# Designing a minibinder against an acyl-CoA thioesterase

The target is an acyl-CoA thioesterase from Chloroflexota.

Target sequence: MTLVTEYVMRVRSTDMDSDRIVNNAHYFEYFQEARLVHLHALGVIGGQRREGDPDRSFTLAETTCTYRSPLRYRDEIVVRAWTKEVRTRSFSLAYEIAISGSDTIVAQGSSAQVWLDQSGKPTPLPDLLRDALQASIDGPGS

Starting binder sequence: DRLRERARRIAERLLALIPARLPGRVRLILRDPDWEVRVRPDDSGDGLRFDVRLDGRWFTFRMPAR

Here is the predicted structure of the unmutated complex.
């Protein structure tokens, strides 16, 4: 069983360049929003709650985007995210952007996140987060 | 009807694992080789809509909030 989260949004005029299409840099911002939604859903579905360390987080080691089609003002899009791989101190996510109500894929991407302790050093993923990420790939054991 | 009942049981098992509320812009997709379930907030605002694919067919169920 694989958990995919979808985040629905409408492209804003402030995302446009002078050619009336979304500047490519904004696609990474769409991925960032989808990542936060996905991680929140993992915390809720897995029963996971991290207490006491709001400043402790991950850093991006890598992010990629493959651009398939342009996005234009007022396009309604779905940004999909799912967990691709889980390692001891890191995990990777995959992304898709599609036009809402269509199977037309406009972009695909990935990101690699490295978990940090309070001093900013790589540290093993918290057990609850690691288990939730892994369950989102494997399912709850059936 | 028999296939619909099987699809309903899948949705009911997953309801126990999914929070009663989702933000309006968030949808969940749970994929298995034999079935797929898509979950979104119900239009009423106090429950969940499940769309279940089983044997190439889609079934919709609305489950009240827990």
């Amino acid at each position: 069983m694989t958990l995919v989260t979808e985040y629905v949004m409408r492209v804003r005029s402030t995302d446009m360049d002078s050619d009336r299409i979304v500047n490519n840099a904004h696609y990474f911002e769409y991925f960032q929003e989808a990542r936060l939604v996905h991680l929140h859903a993992l915390g809720v579905i897995g029963g996971q709650r991290r207490e006491g360390d709001p400043d402790r987080s991950f850093t991006l080691a890598e992010t990629t985007c493959t651009y398939r089609s342009p996005l234009r003002y007022r396009d309604e899009i779905v940004v999909r995210a799912w967990t691709k791989e889980v390692r001891t101190r890191s995990f990777s996510l995959a992304y898709e952007i599609a036009i809402s109500g269509s199977d037309t894929i406009v972009a695909q991407g990935s990101s690699a996140q490295v978990w940090l302790d309070q001093s900013g050093k790589p540290t093993p993923l918290p057990d609850l987060l690691r288990d939730a990420l892994q369950a989102s790939i494997d399912g709850p054991g059936s | 009807d028999r296939l619909r009942e099987r699809a309903r049981r899948i949705a009911e098992r997953l309801l126990a694992l999914i929070p009663a509320r989702l933000p309006g812009r968030v949808r969940l997709i749970l994929r298995d080789p034999d079935w797929e379930v898509r979950v979104r907030p119900d239009d009423s605002g106090d429950g969940l809509r499940f769309d279940v694919r089983l044997d190439g067919r889609w079934f919709t169920f609305r489950m009240p909030a827990r």

All structures and outcomes here are computed predictions, and none has been tested by experiment.

## Round 1

Would you expect A20N to destabilise the binder–target complex?

Result: No, predicted stability stays about the same. The substitution replaces a methyl group with a polar amide in a binder loop. Neither version can be placed reliably on the target, so no partner for the amide can be identified. The starting design remains the current lead.

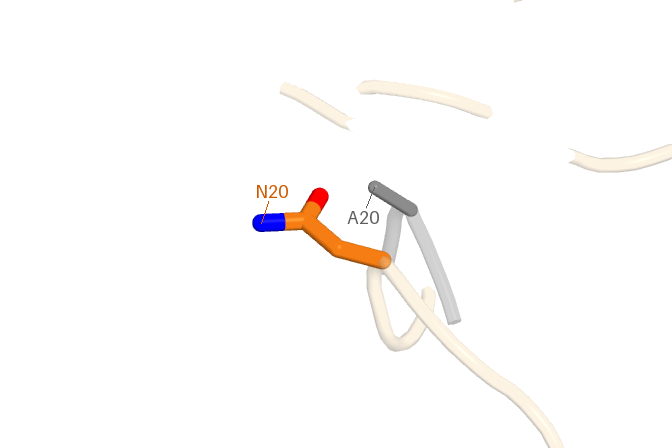
A20N, with no target residue near enough to draw; close-ups show the old side chain in gray, the new one in orange and target residues in blue. Here and below, any dashes link polar atoms that lie close in one sampled model; only those that persist from model to model count as bonds in the text.

## Round 2

Does W35A compromise binding relative to the current lead?

Result: Yes, it is predicted to compromise it. The binder's second strand loses a large aromatic ring and keeps only a methyl group. With the docking uncertain before and after, the decline cannot be traced to a contact. Trp35 stays.

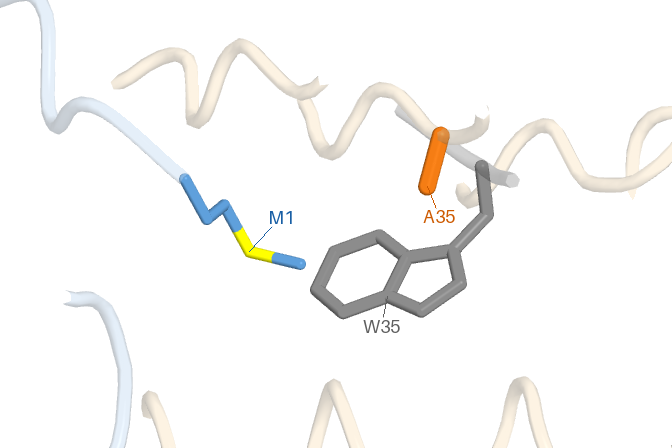
W35A beside target Met1.

## Round 3

Predict the consequence of L17M together with I29G for target engagement.

Result: Engagement is predicted to weaken. Leu17 in the binder's first helix becomes a more flexible methionine, and Ile29 in its first strand loses its side chain. Glycine generally suits strands poorly, but there is no dependable model of the complex and the effects cannot be separated. Both substitutions are dropped.

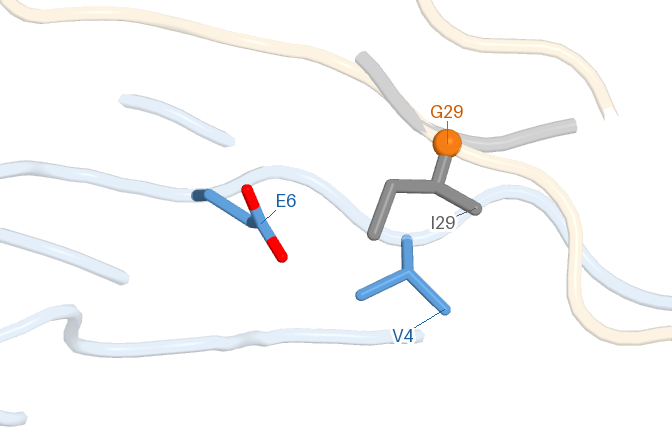
I29G near target Val4 and Glu6.

## Round 4

Determine whether binding rises after I29M and D32L.

Result: No, predicted binding falls. In the binder's first strand, a branched side chain becomes unbranched and an acidic one becomes hydrophobic. The binder still has no settled position, so contacts offer no explanation. The current lead is unchanged.

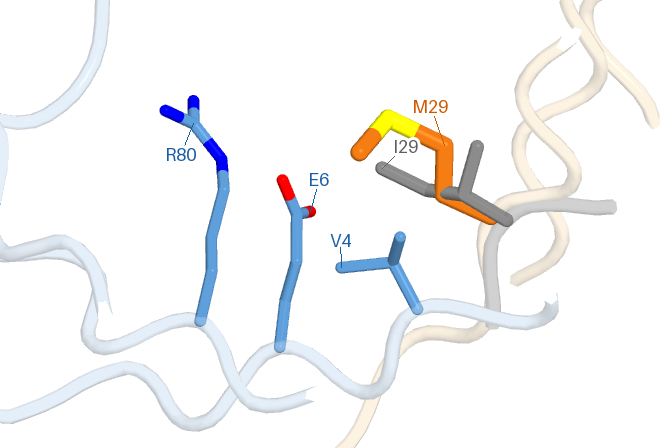
I29M with target Val4, Glu6 and Arg80.

## Round 5

Indicate whether I29R raises, lowers or preserves binding to the target.

Result: It lowers predicted binding, and the placement stays uncertain. Glycine, methionine and arginine at binder position 29 all lack isoleucine's strand-favoring branch near the backbone. That may be a shared weakness, although only arginine is tested alone. Ile29 is retained.

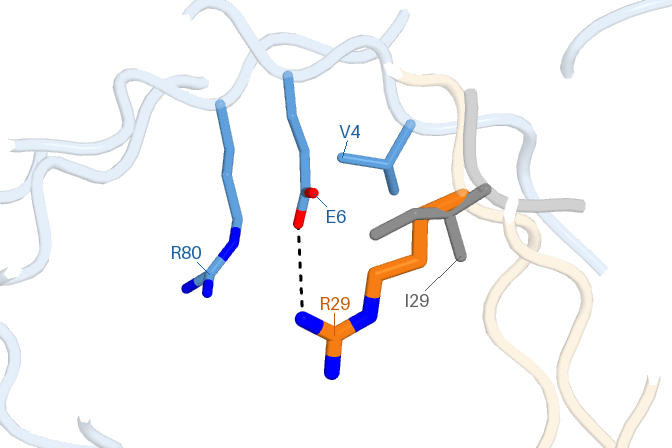
I29R with target Val4, Glu6 and Arg80.

## Round 6

Which better describes the variant with V26H and L30K: a stronger binder than the current lead, or a weaker one?

Result: A weaker one, according to the prediction. Hydrophobic residues in the binder's first strand give way to a polar ring and a positive charge. No credible binding arrangement emerges to show which matters, and neither is kept.

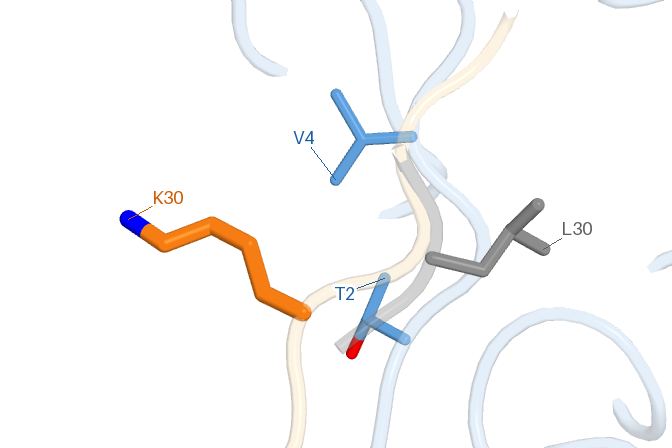
L30K near target Thr2 and Val4, with the old binder superimposed on the new pose.

## Round 7

Would you expect L28V to destabilise the binder–target complex?

Result: Yes, the complex is likely destabilised. Valine suits the binder's first strand in principle, but it is shorter than leucine, so reach may matter at this position. That is tentative, since neither version docks convincingly. Leu28 stays.

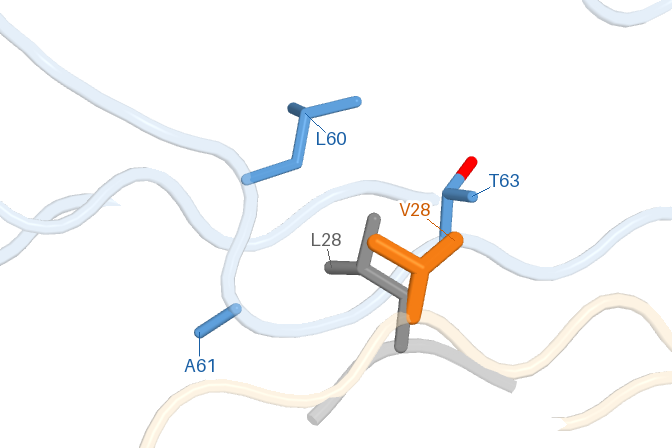
L28V near target Leu60, Ala61 and Thr63, with the old binder superimposed on the new pose.

## Round 8

Does L17F combined with R27E compromise binding relative to the current lead?

Result: Yes, computed binding suffers. The binder's first helix gains an aromatic ring, while a positive charge in its first strand turns negative. The interface is too uncertain to explain the loss, and both substitutions are discarded.

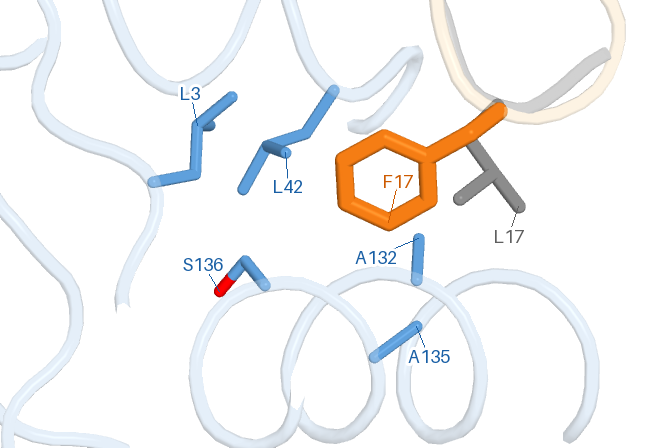
L17F among target Leu3, Leu42, Ala132, Ala135 and Ser136, with the old binder overlaid on the new pose.

## Round 9

Predict the consequence of R27I and L30V for target engagement.

Result: Probably weaker engagement. Both place strand-favoring, branched residues in the binder's first strand, and R27I also removes a charge. The binder still finds no well-defined position, leaving the cause open. The starting design remains the current lead.

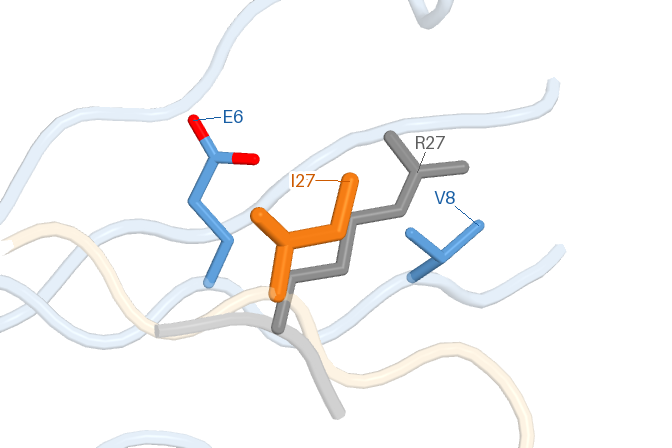
R27I beside target Glu6 and Val8.

## Round 10

Determine whether binding rises after R25N.

Result: Yes, predicted binding rises sharply. With arginine in this loop just before its first strand, the binder has no reliable placement; with asparagine, it docks in a defined way. Asn25 rests against target Tyr7 and Val8, pairs backbone to backbone with Val8, and also hydrogen-bonds to that residue's backbone through its side chain.

A short amide can reach a nearby main chain with little loss of freedom, whereas arginine is long, mobile and charged. Asn25 plausibly fixes the end of the binder strand alongside the target strand. This variant becomes the current lead.

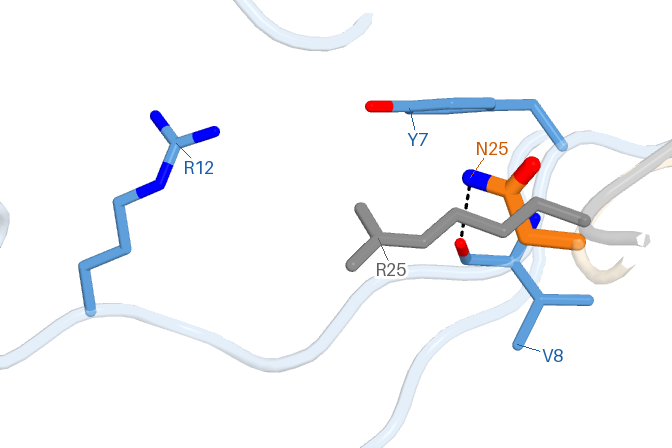
R25N with target Tyr7, Val8 and Arg12.

## Round 11

Indicate whether L30Q raises, lowers or preserves binding to the target.

Result: It lowers predicted binding. Leu30, in the binder's first strand, lies against target Met1 and Leu3. Gln30 instead hydrogen-bonds to the Met1 backbone and touches Leu3, Gly139 and Pro140.

The binder shifts, bringing its Arg13, Leu17 and Leu28 against target Pro140, Ala135 and Ala41, respectively. However, binder Leu28 leaves target Leu3, binder Pro19 leaves target Val44, and binder Arg31 loses its backbone bond to target Thr2. A bulky polar group may fit poorly in these largely nonpolar surroundings, even with a hydrogen bond. Gln30 is not kept.

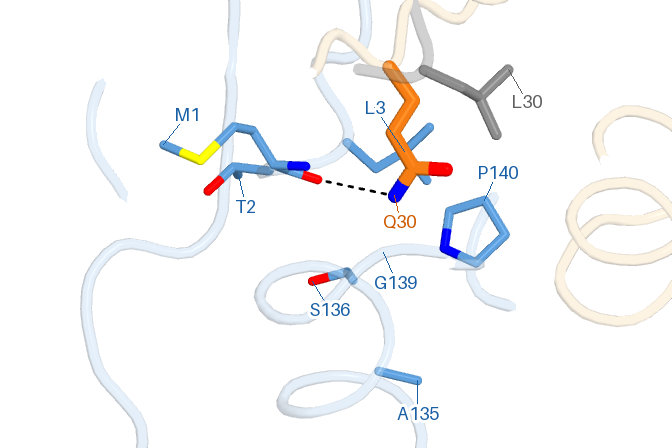
L30Q surrounded by target residues including Met1, Leu3, Gly139 and Pro140.

## Round 12

Which better describes the variant with R27I alone: a stronger binder than the current lead, or a weaker one?

Result: A much weaker one, as modelled. Arg27 in the binder's first strand meets target Glu6 through both backbone pairing and a salt bridge. Ile27 keeps the pairing but offers nothing to the carboxylate, and a new contact between binder Ile29 and target Val4 does not compensate. Glu6 appears to need a polar partner. Arg27 stays.

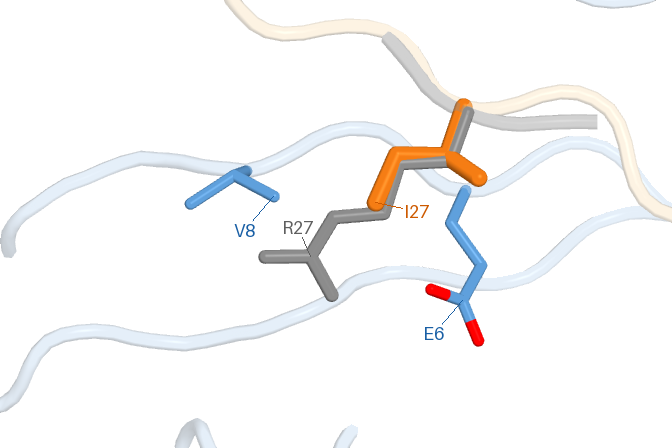
R27I opposite target Glu6 and Val8.

## Round 13

Would you expect L30A to destabilise the binder–target complex?

Result: No, the complex is likely stabilised. Where binder Leu30 touches target Met1 and Leu3, Ala30 touches only Met1. The binder moves, setting its Arg13 against target Pro140, Pro19 against Leu42 instead of Val44, and Ala20 against His40. Binder Asn25 stops packing on target Val8 but keeps its hydrogen bonds, while the backbone bond from binder Arg31 to target Thr2 disappears.

Since alanine outperforms leucine and glutamine does worse, a small nonpolar side chain may let the binder settle better without bringing a polar group into this patch. L30A joins the current lead.

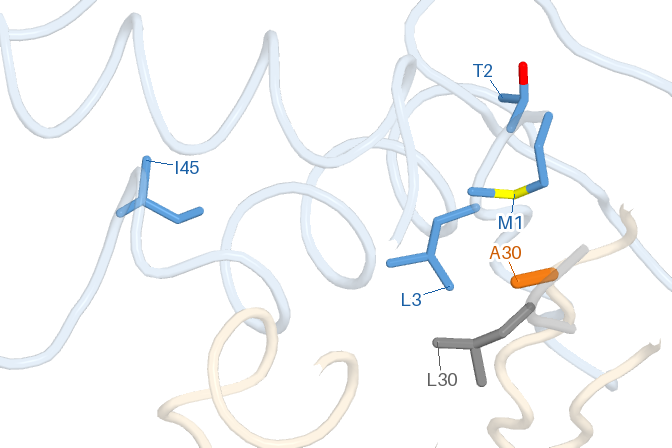
L30A with target Met1, Thr2, Leu3 and Ile45.

## Round 14

Does L28N compromise binding relative to the current lead?

Result: Yes, severely, in the prediction. Leu28 extends from the binder's first strand to target Leu3, Thr5 and Ala41, spanning a target strand and helix. With Asn28, the binder no longer docks reliably. Asparagine is shorter and polar, so it probably cannot fill this mostly hydrophobic site. The decline with valine in round 7 also fits a need for leucine's reach. Leu28 is retained.

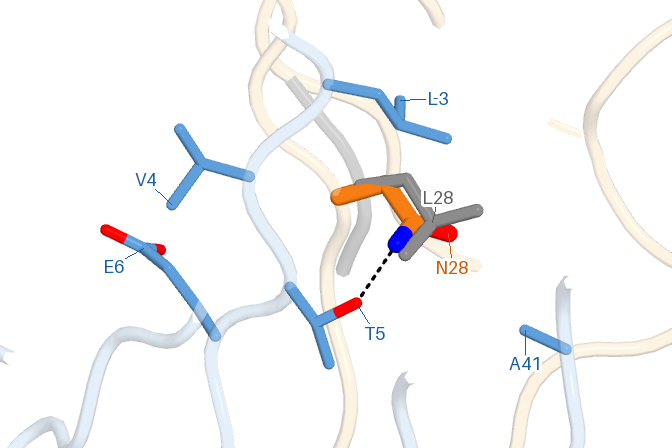
L28N near target residues including Leu3, Thr5 and Ala41.

## Round 15

Predict the consequence of W35A for target engagement in the current lead.

Result: Probably stronger engagement. Trp35, in the binder's second strand, contacts target Met1 and Pro140; Ala35 keeps only Met1. The binder's first helix gains contacts: Ile10 meets target Pro140, Arg13 hydrogen-bonds to the Pro140 backbone, and Leu14 reaches target Leu3. Binder Leu28 loses touch with target Thr5.

Removing the ring may give the helix better access to the target. The same substitution is unfavorable in round 2, which suggests that its benefit depends on the docking that comes with Asn25 and Ala30. W35A is carried forward.

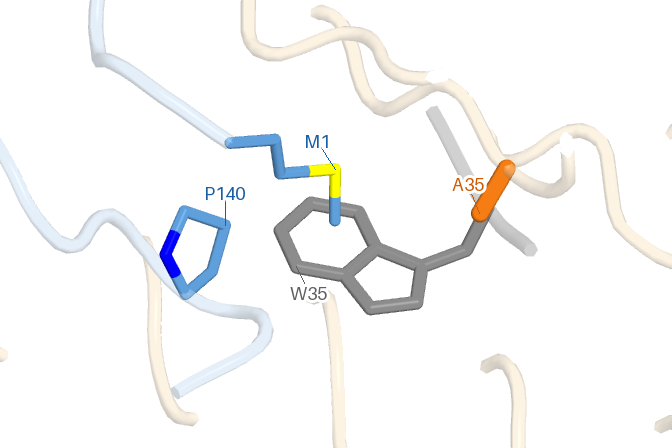
W35A beside target Met1 and Pro140.

## Round 16

Determine whether binding rises after N25D and L28A.

Result: No, predicted binding falls steeply. In the current lead, the binder's loop residue Asn25 touches target Tyr7 and hydrogen-bonds to Val8, while strand residue Leu28 sits against target Leu3 and Ala41. The variant has no dependable placement.

Aspartate adds a charge and lacks asparagine's side-chain hydrogen-bond donor, and alanine removes most of leucine's hydrophobic surface. Either could account for the loss, and both are dropped.

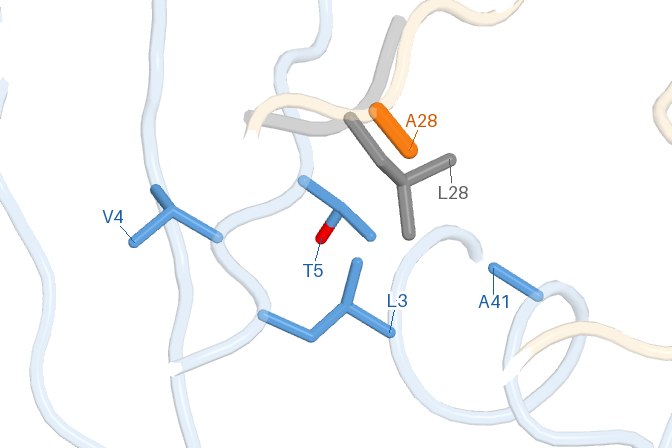
L28A near target Leu3, Val4, Thr5 and Ala41.

## Round 17

Indicate whether R13N together with L22S raises, lowers or preserves binding to the target.

Result: The pair greatly lowers predicted binding. Arg13 in the binder's first helix lies against target Pro140 and hydrogen-bonds to its backbone, while loop residue Leu22 only grazes target Ala41. After the substitutions, the docking becomes uncertain.

Asparagine may be too short to replace arginine and is less suited to a helix. Serine might also unsettle the loop, so neither can be blamed alone. The current lead is unchanged.

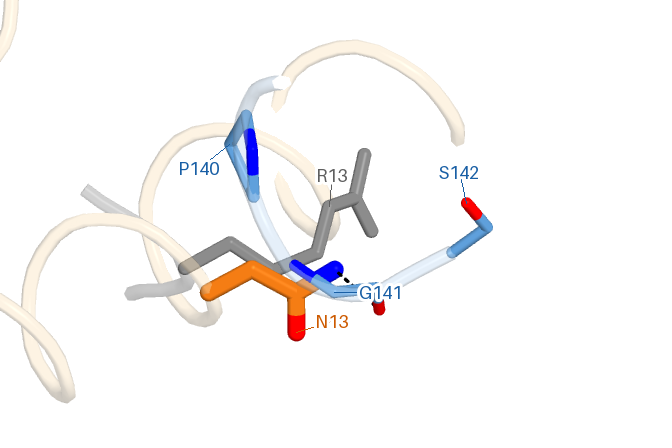
R13N beside target Pro140, Gly141 and Ser142.

## Round 18

Which better describes the variant with A20N and R27Q: a stronger binder than the current lead, or a weaker one?

Result: A stronger one, by prediction. In the binder loop, Asn20 keeps alanine's contact with target His40 and adds a hydrogen bond to its backbone. In the first strand, Gln27 preserves backbone pairing with target Glu6 and replaces the salt bridge with a hydrogen bond. Binder Ile18 gains target Ala41 and binder Leu28 regains target Thr5, while binder Pro19 leaves target Gly43.

Read alongside round 12, this suggests that Glu6 needs a hydrogen-bond donor, which need not be charged. A20N makes little difference in round 1 but now has a partner. The gain belongs to the pair, and both enter the current lead.

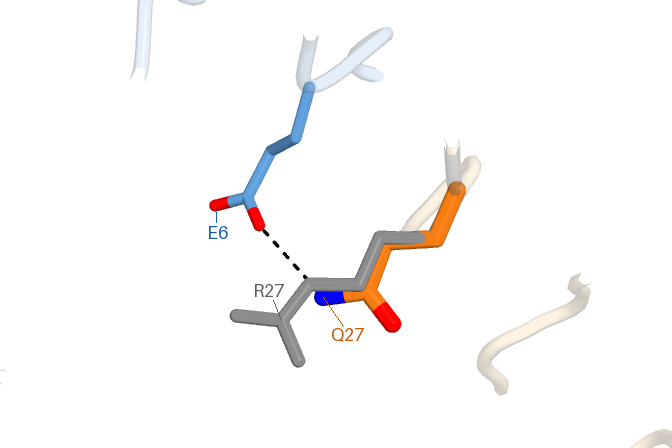
R27Q opposite target Glu6.

## Round 19

Would you expect I10V together with P19F to destabilise the binder–target complex?

Result: No, complex stability likely stays about the same. In the binder's first helix, the shorter Val10 keeps target Ser142 but loses Pro140. In the loop, Phe19 retains proline's contact with target Leu42, reaches Gly43, Gly47 and Gln48, and bonds backbone to backbone with Ala41. Binder Asn20 adds hydrogen bonds to the backbones of target Ala41 and Gly46.

Meanwhile, binder Leu17 leaves target Pro140, and binder Ile18 and Leu28 leave target Ala41. New loop contacts may simply offset lost hydrophobic packing. Neither substitution is kept.

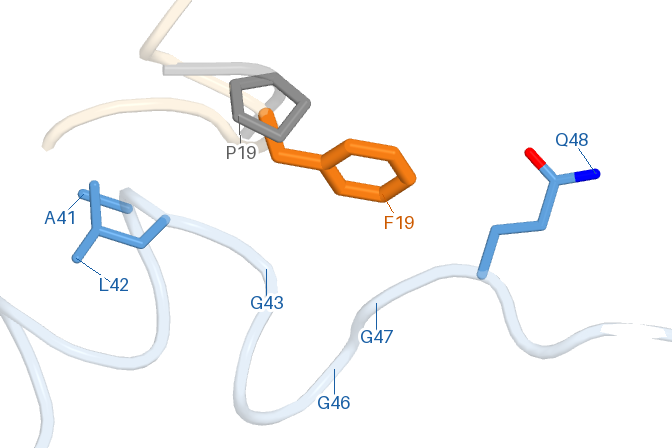
P19F with target Ala41, Leu42, Gly43, Gly46, Gly47 and Gln48.

## The final design

The best design overall comes from round 18 and carries A20N, R25N, R27Q, L30A and W35A. It is predicted to bind far better than the starting design, through a confidently modelled interface.

Final binder sequence: DRLRERARRIAERLLALIPNRLPGNVQLIARDPDAEVRVRPDDSGDGLRFDVRLDGRWFTFRMPAR

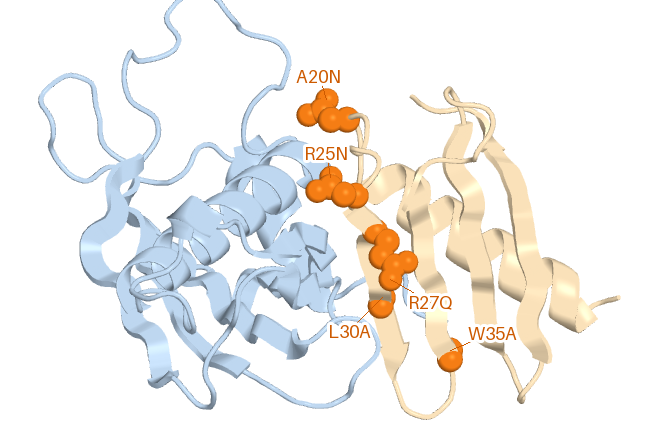
The whole final complex, with the target in pale blue, the binder in pale orange and side chains that differ from the start as orange spheres.

## What this target wants from a binder

The predictions favor a binder strand paired with the target's N-terminal strand: binder Asn25, Gln27 and Ile29 make backbone hydrogen bonds with target Val8, Glu6 and Val4, respectively. Position 25 does well with a short, neutral amide, which gives the clearest single gain. Position 27 appears to need a side chain that can donate a hydrogen bond to Glu6.

Hydrophobic packing supports this pairing. Binder Leu28 spans target Leu3, Thr5 and Ala41, and binder Val26 meets target Val37. Once the binder is docked, the predictions favor alanine at its positions 30 and 35, near target Met1, probably because this leaves room for the first helix. From that helix, Ile10, Arg13, Leu14 and Leu17 gather around target Pro140, with Arg13 bonding to its backbone. In the following loop, Asn20 bonds to the backbone of target His40, although its separate contribution is unresolved.

The predictions argue against a purely hydrophobic side chain at binder position 27, a shorter or polar one at 28, and bulk at 30 or 35. Changing Asn25 or Arg13 also looks risky, though each is replaced only as part of a pair. Extra contacts alone do not ensure better predicted binding, and a substitution that fails before the binder has a defined position can be worth trying again afterwards.